# Reading a minibinder's interface with an ester cyclase, swap by swap

A phenylalanine sits at the start of the last helix of an ester cyclase from Nannocystis, offering a binder both an aromatic ring and a backbone that can hydrogen-bond. Around it, this target presents greasy leucines, a proline-bearing loop and positively charged arginines.

Target sequence: MLRFYEEALNAGREEAFTELLAPDVAYFNPATGTARGPEGVLAAIRGLRAAFPDLRYTVEELIAEGDRVAARFTLRGTHRGPFRGRAATGRTVEIGGSTHYRVAGGKLTEVRVFADFLGLLRQIGVEL

The starting design, a 64-residue minibinder: SPDTAADLRALIIRVADKAEAKGDIDAGNAAVLALFELDPSGGNPKIIQRLWDRLSAVEEELDQ

Here is the predicted structure of the unmutated complex.
């Protein structure tokens, strides 16, 4: 699990997505919308990194039981590109969150992000 | 029931404000998701109605 955070999400190593994500992975993230498959997840992550090129997850806690994993993290970045139709603001963000995973055959089959995205929008000054 | 995107946006704002006041992250993300689905919807009434139904339920829960 830490390989996904370090290699795929933080370092942006794109081959890690194919290595660690199942072909039928389901991805749910309020900030990007839903996606399916490693290519869909990669496209969603590319969108986030375009908006926040310095985006970084710090894993605070990792819990696993059976085929489920939960990671609690702090997410930091600077809003330097368009995000969901809003122009870059130059503001920094810091939010807490968790992501819940399912694992099968040594690969991730579900990724569900639960983070303070309303707080993120408030921090960059988005009017609703 | 909602007649325009403006009615839904007003509901989004109410849910966001109530969620923030309660520290309810799930409700806050429901508002965020609805905003992100509304903006590209082009005013599609089926999308607006679906989002309205979801957020009305969230608002009801927040009011309890």
């Amino acid at each position: 699990m830490l390989r996904f955070y370090e290699e795929a999400l933080n370092a942006g190593r794109e081959e890690a997505f194919t290595e660690l994500l199942a072909p039928d992975v389901a991805y749910f993230n309020p900030a990007t919308g839903t996606a399916r498959g490693p290519e869909g997840v990669l496209a969603a992550i590319r969108g986030l990194r375009a908006a926040f090129p310095d985006l970084r997850y710090t894993v605070e806690e990792l819990i696993a039981e059976g085929d489920r994993v939960a990671a609690r993290f702090t997410l930091r970045g600077t809003h330097r590109g368009p995000f969901r139709g809003r122009a870059a603001t130059g503001r920094t963000v810091e939010i807490g969150g968790s992501t819940h995973y399912r694992v099968a055959g040594g690969k991730l089959t579900e990724v569900r992000v639960f983070a303070d995205f309303l707080g993120l929008l408030r921090q960059i000054g988005v009017e609703l | 029931s909602p007649d325009t995107a403006a009615d839904l946006r007003a509901l989004i704002i109410r849910v966001a404000d109530k969620a923030e006041a309660k520290g309810d992250i799930d409700a806050g993300n429901a508002a965020v998701l609805a905003l992100f689905e509304l903006d590209p919807s082009g005013g599609n009434p089926k999308i607006i109605q679906r989002l309205w139904d979801r957020l009305s339920a969230v608002e009801e829960e927040l009011d309890q």

Every structure here is a prediction, and each change in binding is a computer model's assessment of the interface, not a measurement. The binder meets the target with its first two helices. Each mutant is made from the current lead, the best design so far, and compared with it.

## Leu35 to Phe, Pro40 to Glu

Swapping Leu35 to Phe and Pro40 to Glu in helix 2 gives a mutant superior to the start by the score. Leu35 only grazes the target, whereas Phe rests against target Arg86, Val126 and Leu128. Pro40 has no lasting partner, while Glu forms a salt bridge with target Arg84. Either swap could supply the gain, and both carry forward.

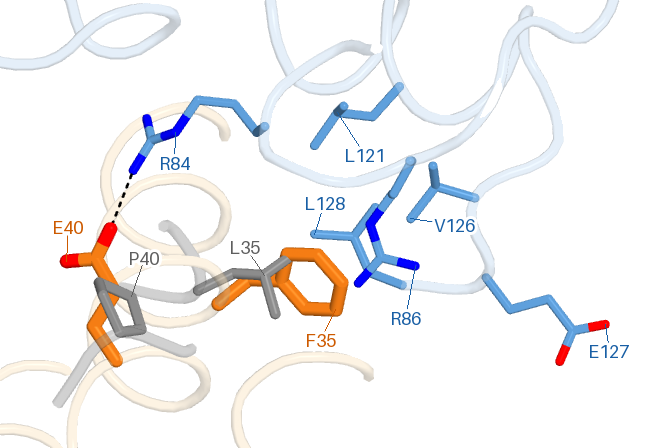
Leu35 to Phe and Pro40 to Glu near target Arg84, Arg86, Val126 and Leu128, with old side chains gray, new ones orange and target residues blue. The close-ups each come from a single predicted structure, whose polar contacts are dashed; the text follows the consensus of the predictions, so the two can differ.

## Leu33 to Val

Changing Leu33 to Val in helix 2 is superior by the score, so this mutant becomes the current lead. Both side chains lie against target Pro30, and the contacts do not explain the difference. Perhaps the shorter one fits more easily beside the rigid proline ring.

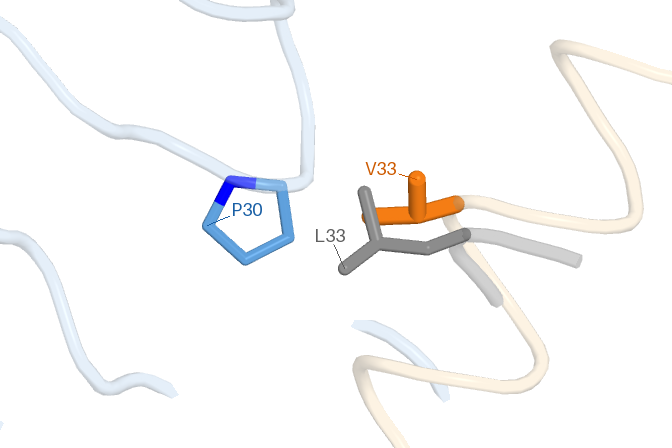
Leu33 to Val beside target Pro30.

## Ile13 to Lys, Leu38 to Met

With Ile13 to Lys in helix 1 and Leu38 to Met in helix 2, the score is essentially unchanged. Position 13 loosens its contact with target Leu128, while binder Ile12 picks that residue up, possibly compensating. Neither side chain at 38 steadily engages the target. The current lead stays.

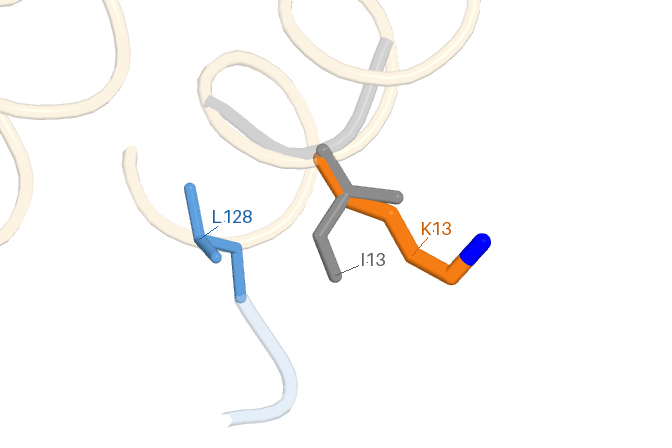
Ile13 to Lys beside target Leu128.

## Ile25 to Lys

The helix 2 swap of Ile25 to Lys is inferior by the score and is dropped. Ile leans on target Asp116, and Lys keeps that contact while adding a salt bridge. The contacts alone do not explain the loss, though the new pairing may not repay the cost of pulling charged groups away from water.

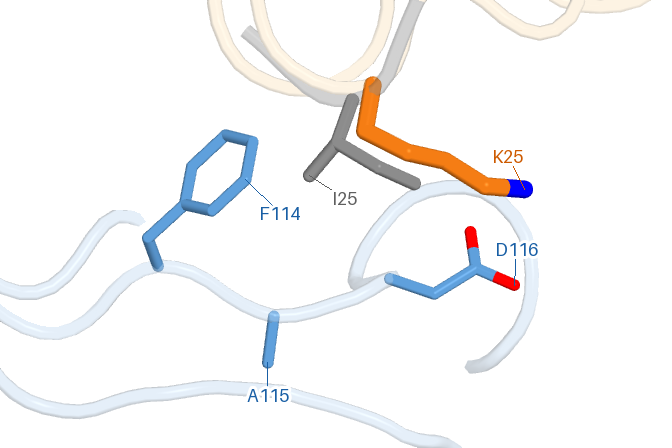
Ile25 to Lys with target Phe114, Ala115 and Asp116.

## Asn29 to Ser, Phe36 to Leu

Together, Asn29 to Ser and Phe36 to Leu in helix 2 are far inferior by the score. Asn29 nestles against target Pro30 and Phe117 and hydrogen-bonds to the backbone of Ala115 and Phe117. The shorter Ser loses its hold on Phe117. Phe36 covers target Phe83, Arg84 and Leu121, of which Leu retains only Arg84. Both losses could matter, and neither swap is kept.

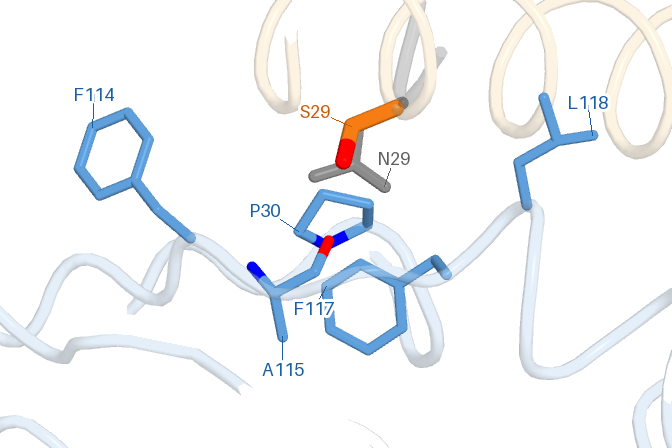
Asn29 to Ser with target Pro30, Ala115 and Phe117.

## Gly28 to Asn

By the score, Gly28 to Asn in helix 2 is far inferior. Gly28 just brushes target Leu118, and the mutant cannot be placed reliably on the target. A likely reading is that the helix passes too close here to accommodate an Asn side chain. Gly stays.

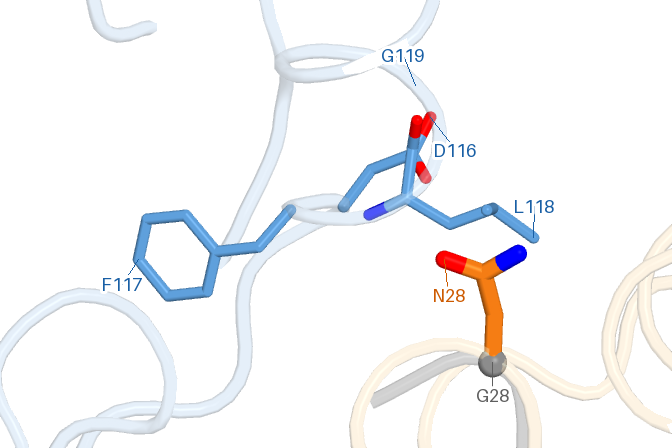
Gly28 to Asn, overlaid on the earlier design's pose, near target Asp116, Phe117, Leu118 and Gly119.

## Glu20 to Arg, Asp39 to Met

The mutant combining Glu20 to Arg in helix 1 with Asp39 to Met in helix 2 is far inferior by the score and is set aside. Glu20 and Asp39 form salt bridges with target Arg122 and Arg86, respectively. Now Arg20 faces a like charge, and neutral Met39 makes only glancing contact. The binder shifts, gaining some contacts but losing others, including its Asp17 bridge to target Arg122. Lost charge pairing is a plausible cause.

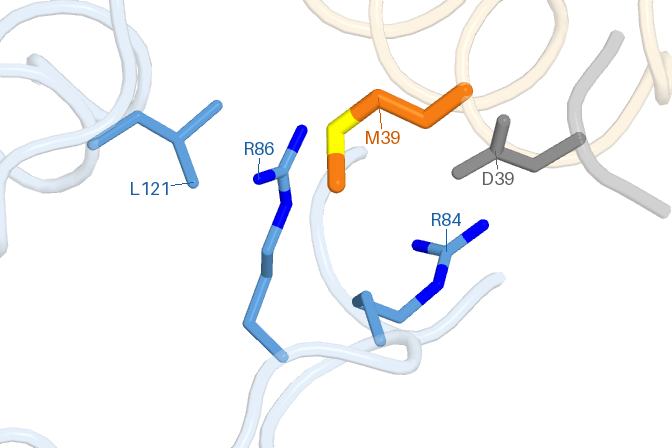
Asp39 to Met with target Arg84, Arg86 and Leu121.

## Asn29 to Ile, Asp39 to Glu

Pairing Asn29 to Ile with Asp39 to Glu proves far inferior by the score. Neither new residue holds a stable contact with the target. Ile lacks the amide that bonds to the target backbone, and Glu, despite keeping the negative charge, loses the bridge to target Arg86. Both swaps are dropped.

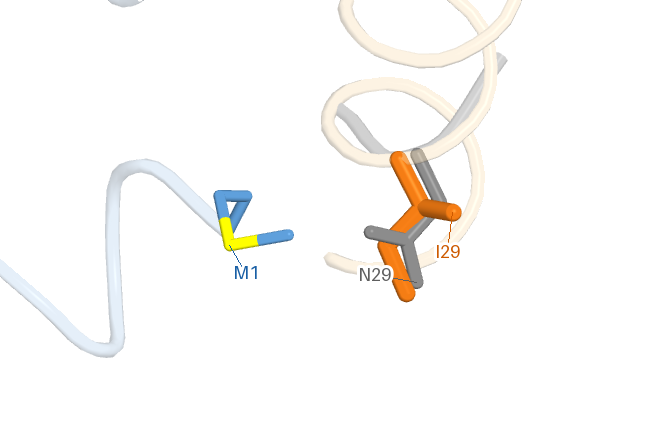
Asn29 to Ile near target Met1, with the old binder overlaid on the new pose.

## Arg9 to His, Phe36 to Asp

Arg9 to His in helix 1, made alongside Phe36 to Asp, is far inferior by the score. Unlike the unengaged Arg9, His hydrogen-bonds to the backbone of target Glu127. Asp36 trades the ring's packing for a salt bridge with target Arg84, and the binder also loses its Asp39 bridge and some packing at positions 29 and 33. The new polar contacts seem a poor substitute, and the current lead stands.

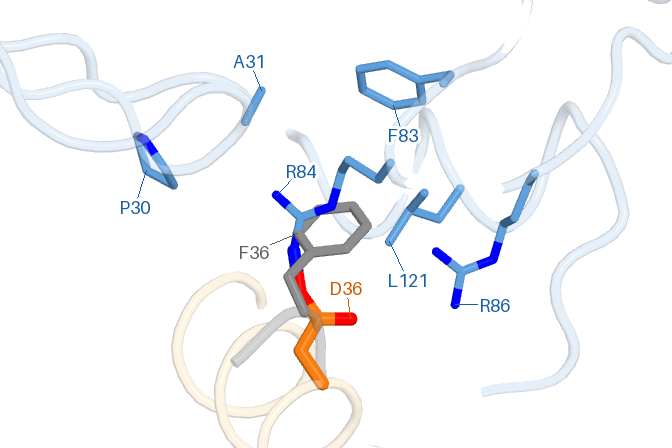
Phe36 to Asp among target Phe83, Arg84, Arg86 and Leu121.

## Ile13 to Lys, Phe35 to Leu

Combining Ile13 to Lys with Phe35 to Leu yields a mutant superior by the score, and both swaps enter the current lead. Lys13 lies against target Leu128 as Ile did, presumably through its hydrocarbon stem. Leu35 keeps target Leu128 but gives up Arg86 and Val126. Meanwhile, binder Ala16 reaches target Leu128 and binder Phe36 reaches target Ala31. The helices may settle better, though neither swap can be credited alone.

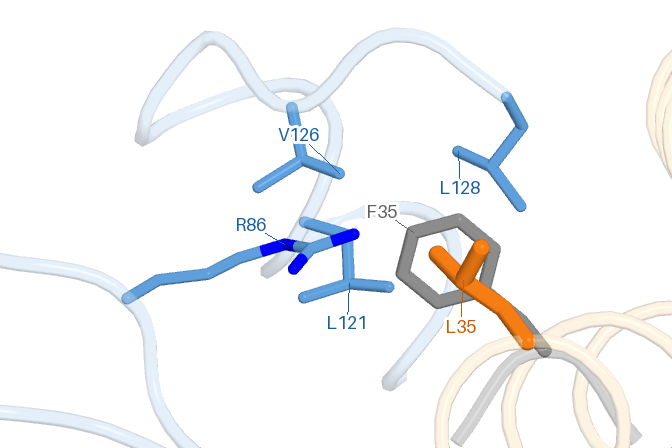
Phe35 to Leu with target Arg86, Leu121, Val126 and Leu128.

## Lys13 to Met, Phe36 to Glu

The score rates Lys13 to Met with Phe36 to Glu far inferior, and neither is kept. Met preserves the contact with target Leu128. Glu36 bridges to target Arg84 but abandons the ring's packing, while binder Asp39 and Glu40 lose their own bridges. As with Asp, an acid at 36 appears to displace more than it supplies.

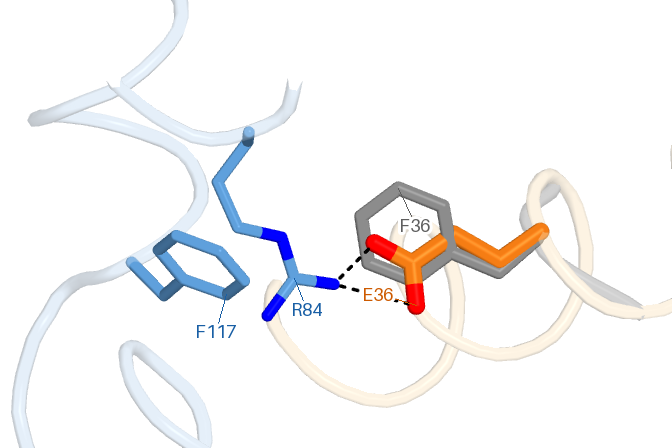
Phe36 to Glu near target Arg84 and Phe117, with the old binder overlaid on the new pose.

## Ala16 to Val, Asp39 to Ile

Changing Ala16 to Val in helix 1 and Asp39 to Ile leaves the design far inferior by the score. In the current lead, which stays, Ala16 tucks against target Leu118 and Leu128 and Asp39 pairs with target Arg86. The mutant has no trustworthy predicted arrangement, so crowding by Val and loss of the charge remain only possible explanations.

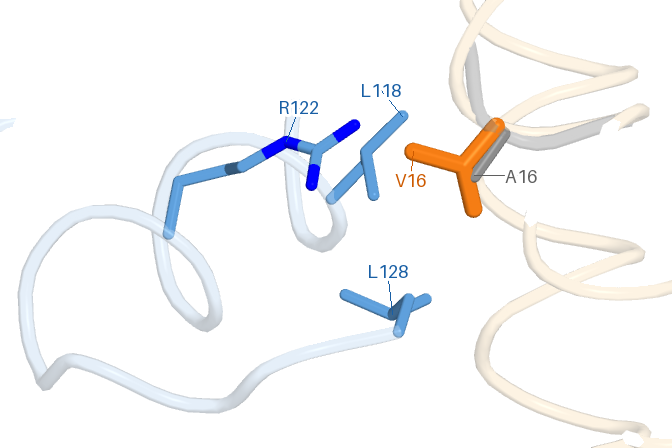
Ala16 to Val, overlaid on the earlier design's pose, near target Leu118, Arg122 and Leu128.

## Gly28 to Ser, Asp39 to Arg

Gly28 to Ser plus Asp39 to Arg comes out inferior by the score and is not carried forward. Ser skims target Leu118 much as Gly does, but Arg39 puts a positive charge beside target Arg86 where a salt bridge used to be. Binder Ala16 and Ile25 also lose packing. Repulsion may contribute, though Ser could share the responsibility.

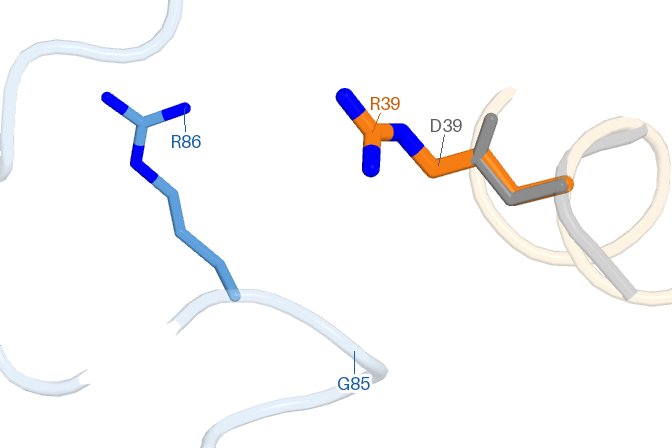
Asp39 to Arg beside target Gly85 and Arg86.

## Ala5 to Glu

Swapping Ala5 to Glu makes no real difference to the score. This position, early in helix 1, has no persistent target contact with either side chain, so the added charge probably has little to act on. The current lead keeps Ala.

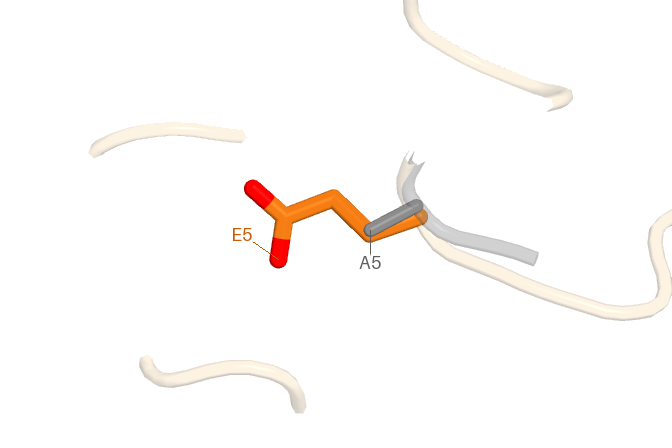
Ala5 to Glu, with no target residue near enough to draw.

## Lys13 to His

Lys13 to His is about level with the current lead by the score. His rests on target Leu128 just as Lys does, suggesting that either a ring or a flexible chain can provide this contact. Lys remains.

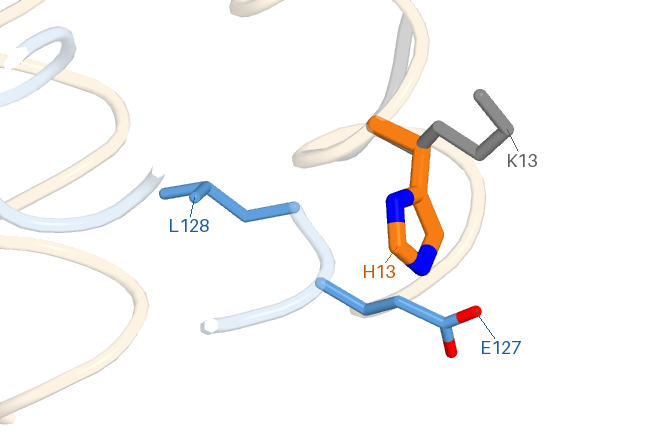
Lys13 to His beside target Glu127 and Leu128.

## Glu20 to Asp, Gly28 to Phe

A mutant carrying Glu20 to Asp and Gly28 to Phe is far inferior by the score and is discarded. The prediction yields no dependable placement from which to read new contacts. Asp may be too short to reproduce Glu's bridge to target Arg122, and Phe may clash where Gly passes close to target Leu118.

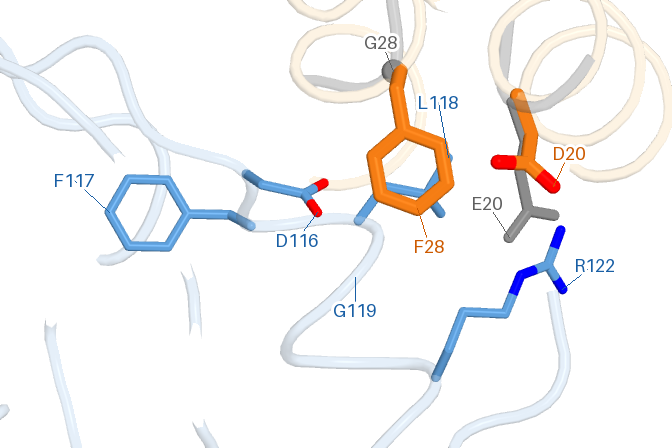
Gly28 to Phe and Glu20 to Asp, overlaid on the earlier design's pose, near target Asp116, Leu118 and Arg122.

## Lys13 to Ile, Asp39 to Ala

By the score, Lys13 to Ile with Asp39 to Ala is far inferior. Ile still meets target Leu128, although binder Ala16 no longer does. Ala39 loses the bridge to target Arg86 and finds no other partner. That missing bridge is the likelier cause, given how well position 13 maintains its contact. Neither swap is kept.

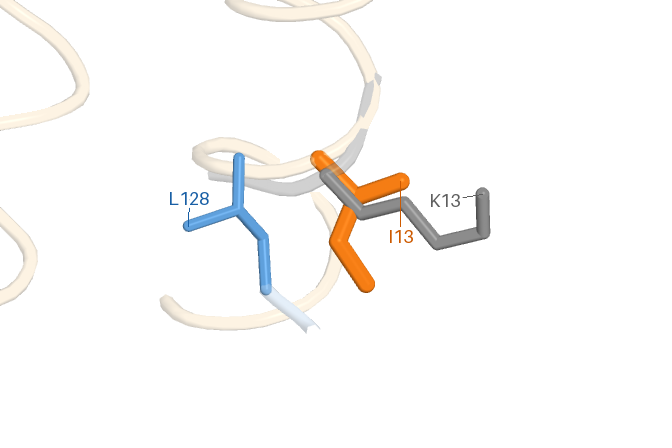
Lys13 to Ile beside target Leu128.

## Asn29 to Arg, Leu35 to Ala

Swapping Asn29 to Arg and Leu35 to Ala produces a mutant far inferior by the score, so the current lead holds. The mutant's position on the target is uncertain. Arg may be too long for Asn's niche beside target Ala115 and Phe117, and Ala too short to reach target Leu128.

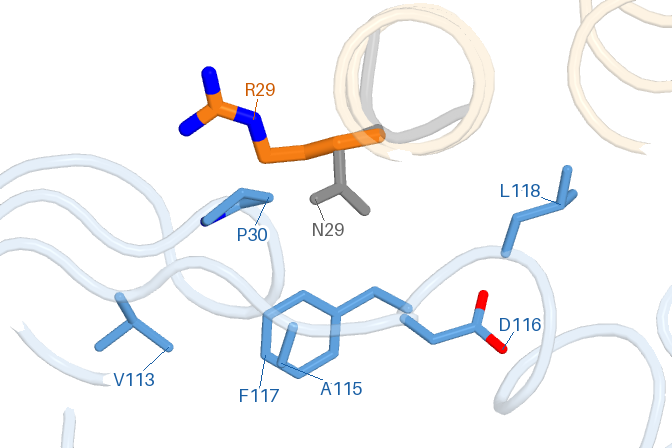
Asn29 to Arg, overlaid on the earlier design's pose, near target Pro30, Ala115 and Phe117.

## What this target wants from a binder

The best design overall comes from the Ile13 to Lys, Phe35 to Leu mutant: SPDTAADLRALIKRVADKAEAKGDIDAGNAAVVALFELDESGGNPKIIQRLWDRLSAVEEELDQ

It is far superior to the start by the score, and its interface is predicted with confidence. With position 35 back at Leu, its net swaps are Ile13 to Lys, Leu33 to Val and Pro40 to Glu.

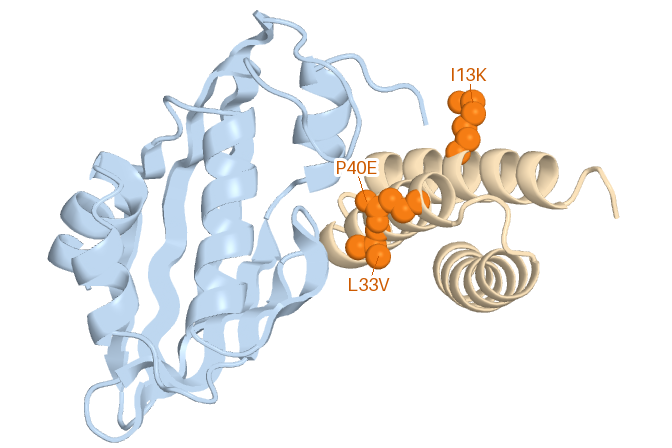
The final complex, with the target pale blue, the binder pale orange and side chains that differ from the start as orange spheres.

The predictions favor a hydrophobic face on helix 2. Binder Val32 sits on target Phe117, Leu118 and Leu121, and aromatic Phe36 spans target Ala31, Phe83, Arg84 and Leu121. Single swaps favor Val over Leu at 33 and Ile over Lys at 25. Within this face, Asn29 supplies a compact amide for the target backbone at Ala115 and Phe117.

They also favor acids facing the target's arginines: binder Asp17 and Glu20 for Arg122, Asp39 for Arg86, and Glu40 for Arg84. Close approaches appear to suit small residues, namely binder Gly28 and Ala16. Leu suffices at 35, while positions 5, 13 and 38 show some tolerance.

The things to avoid, in these predictions, are bulk at 28, positive charges facing the arginines, and salt bridges gained at the expense of aromatic packing. Every mutant that replaces binder Asn29, Phe36 or Asp39 is inferior by the score. Each of those also carries a second swap, so the case for keeping these residues rests on the repeated pattern.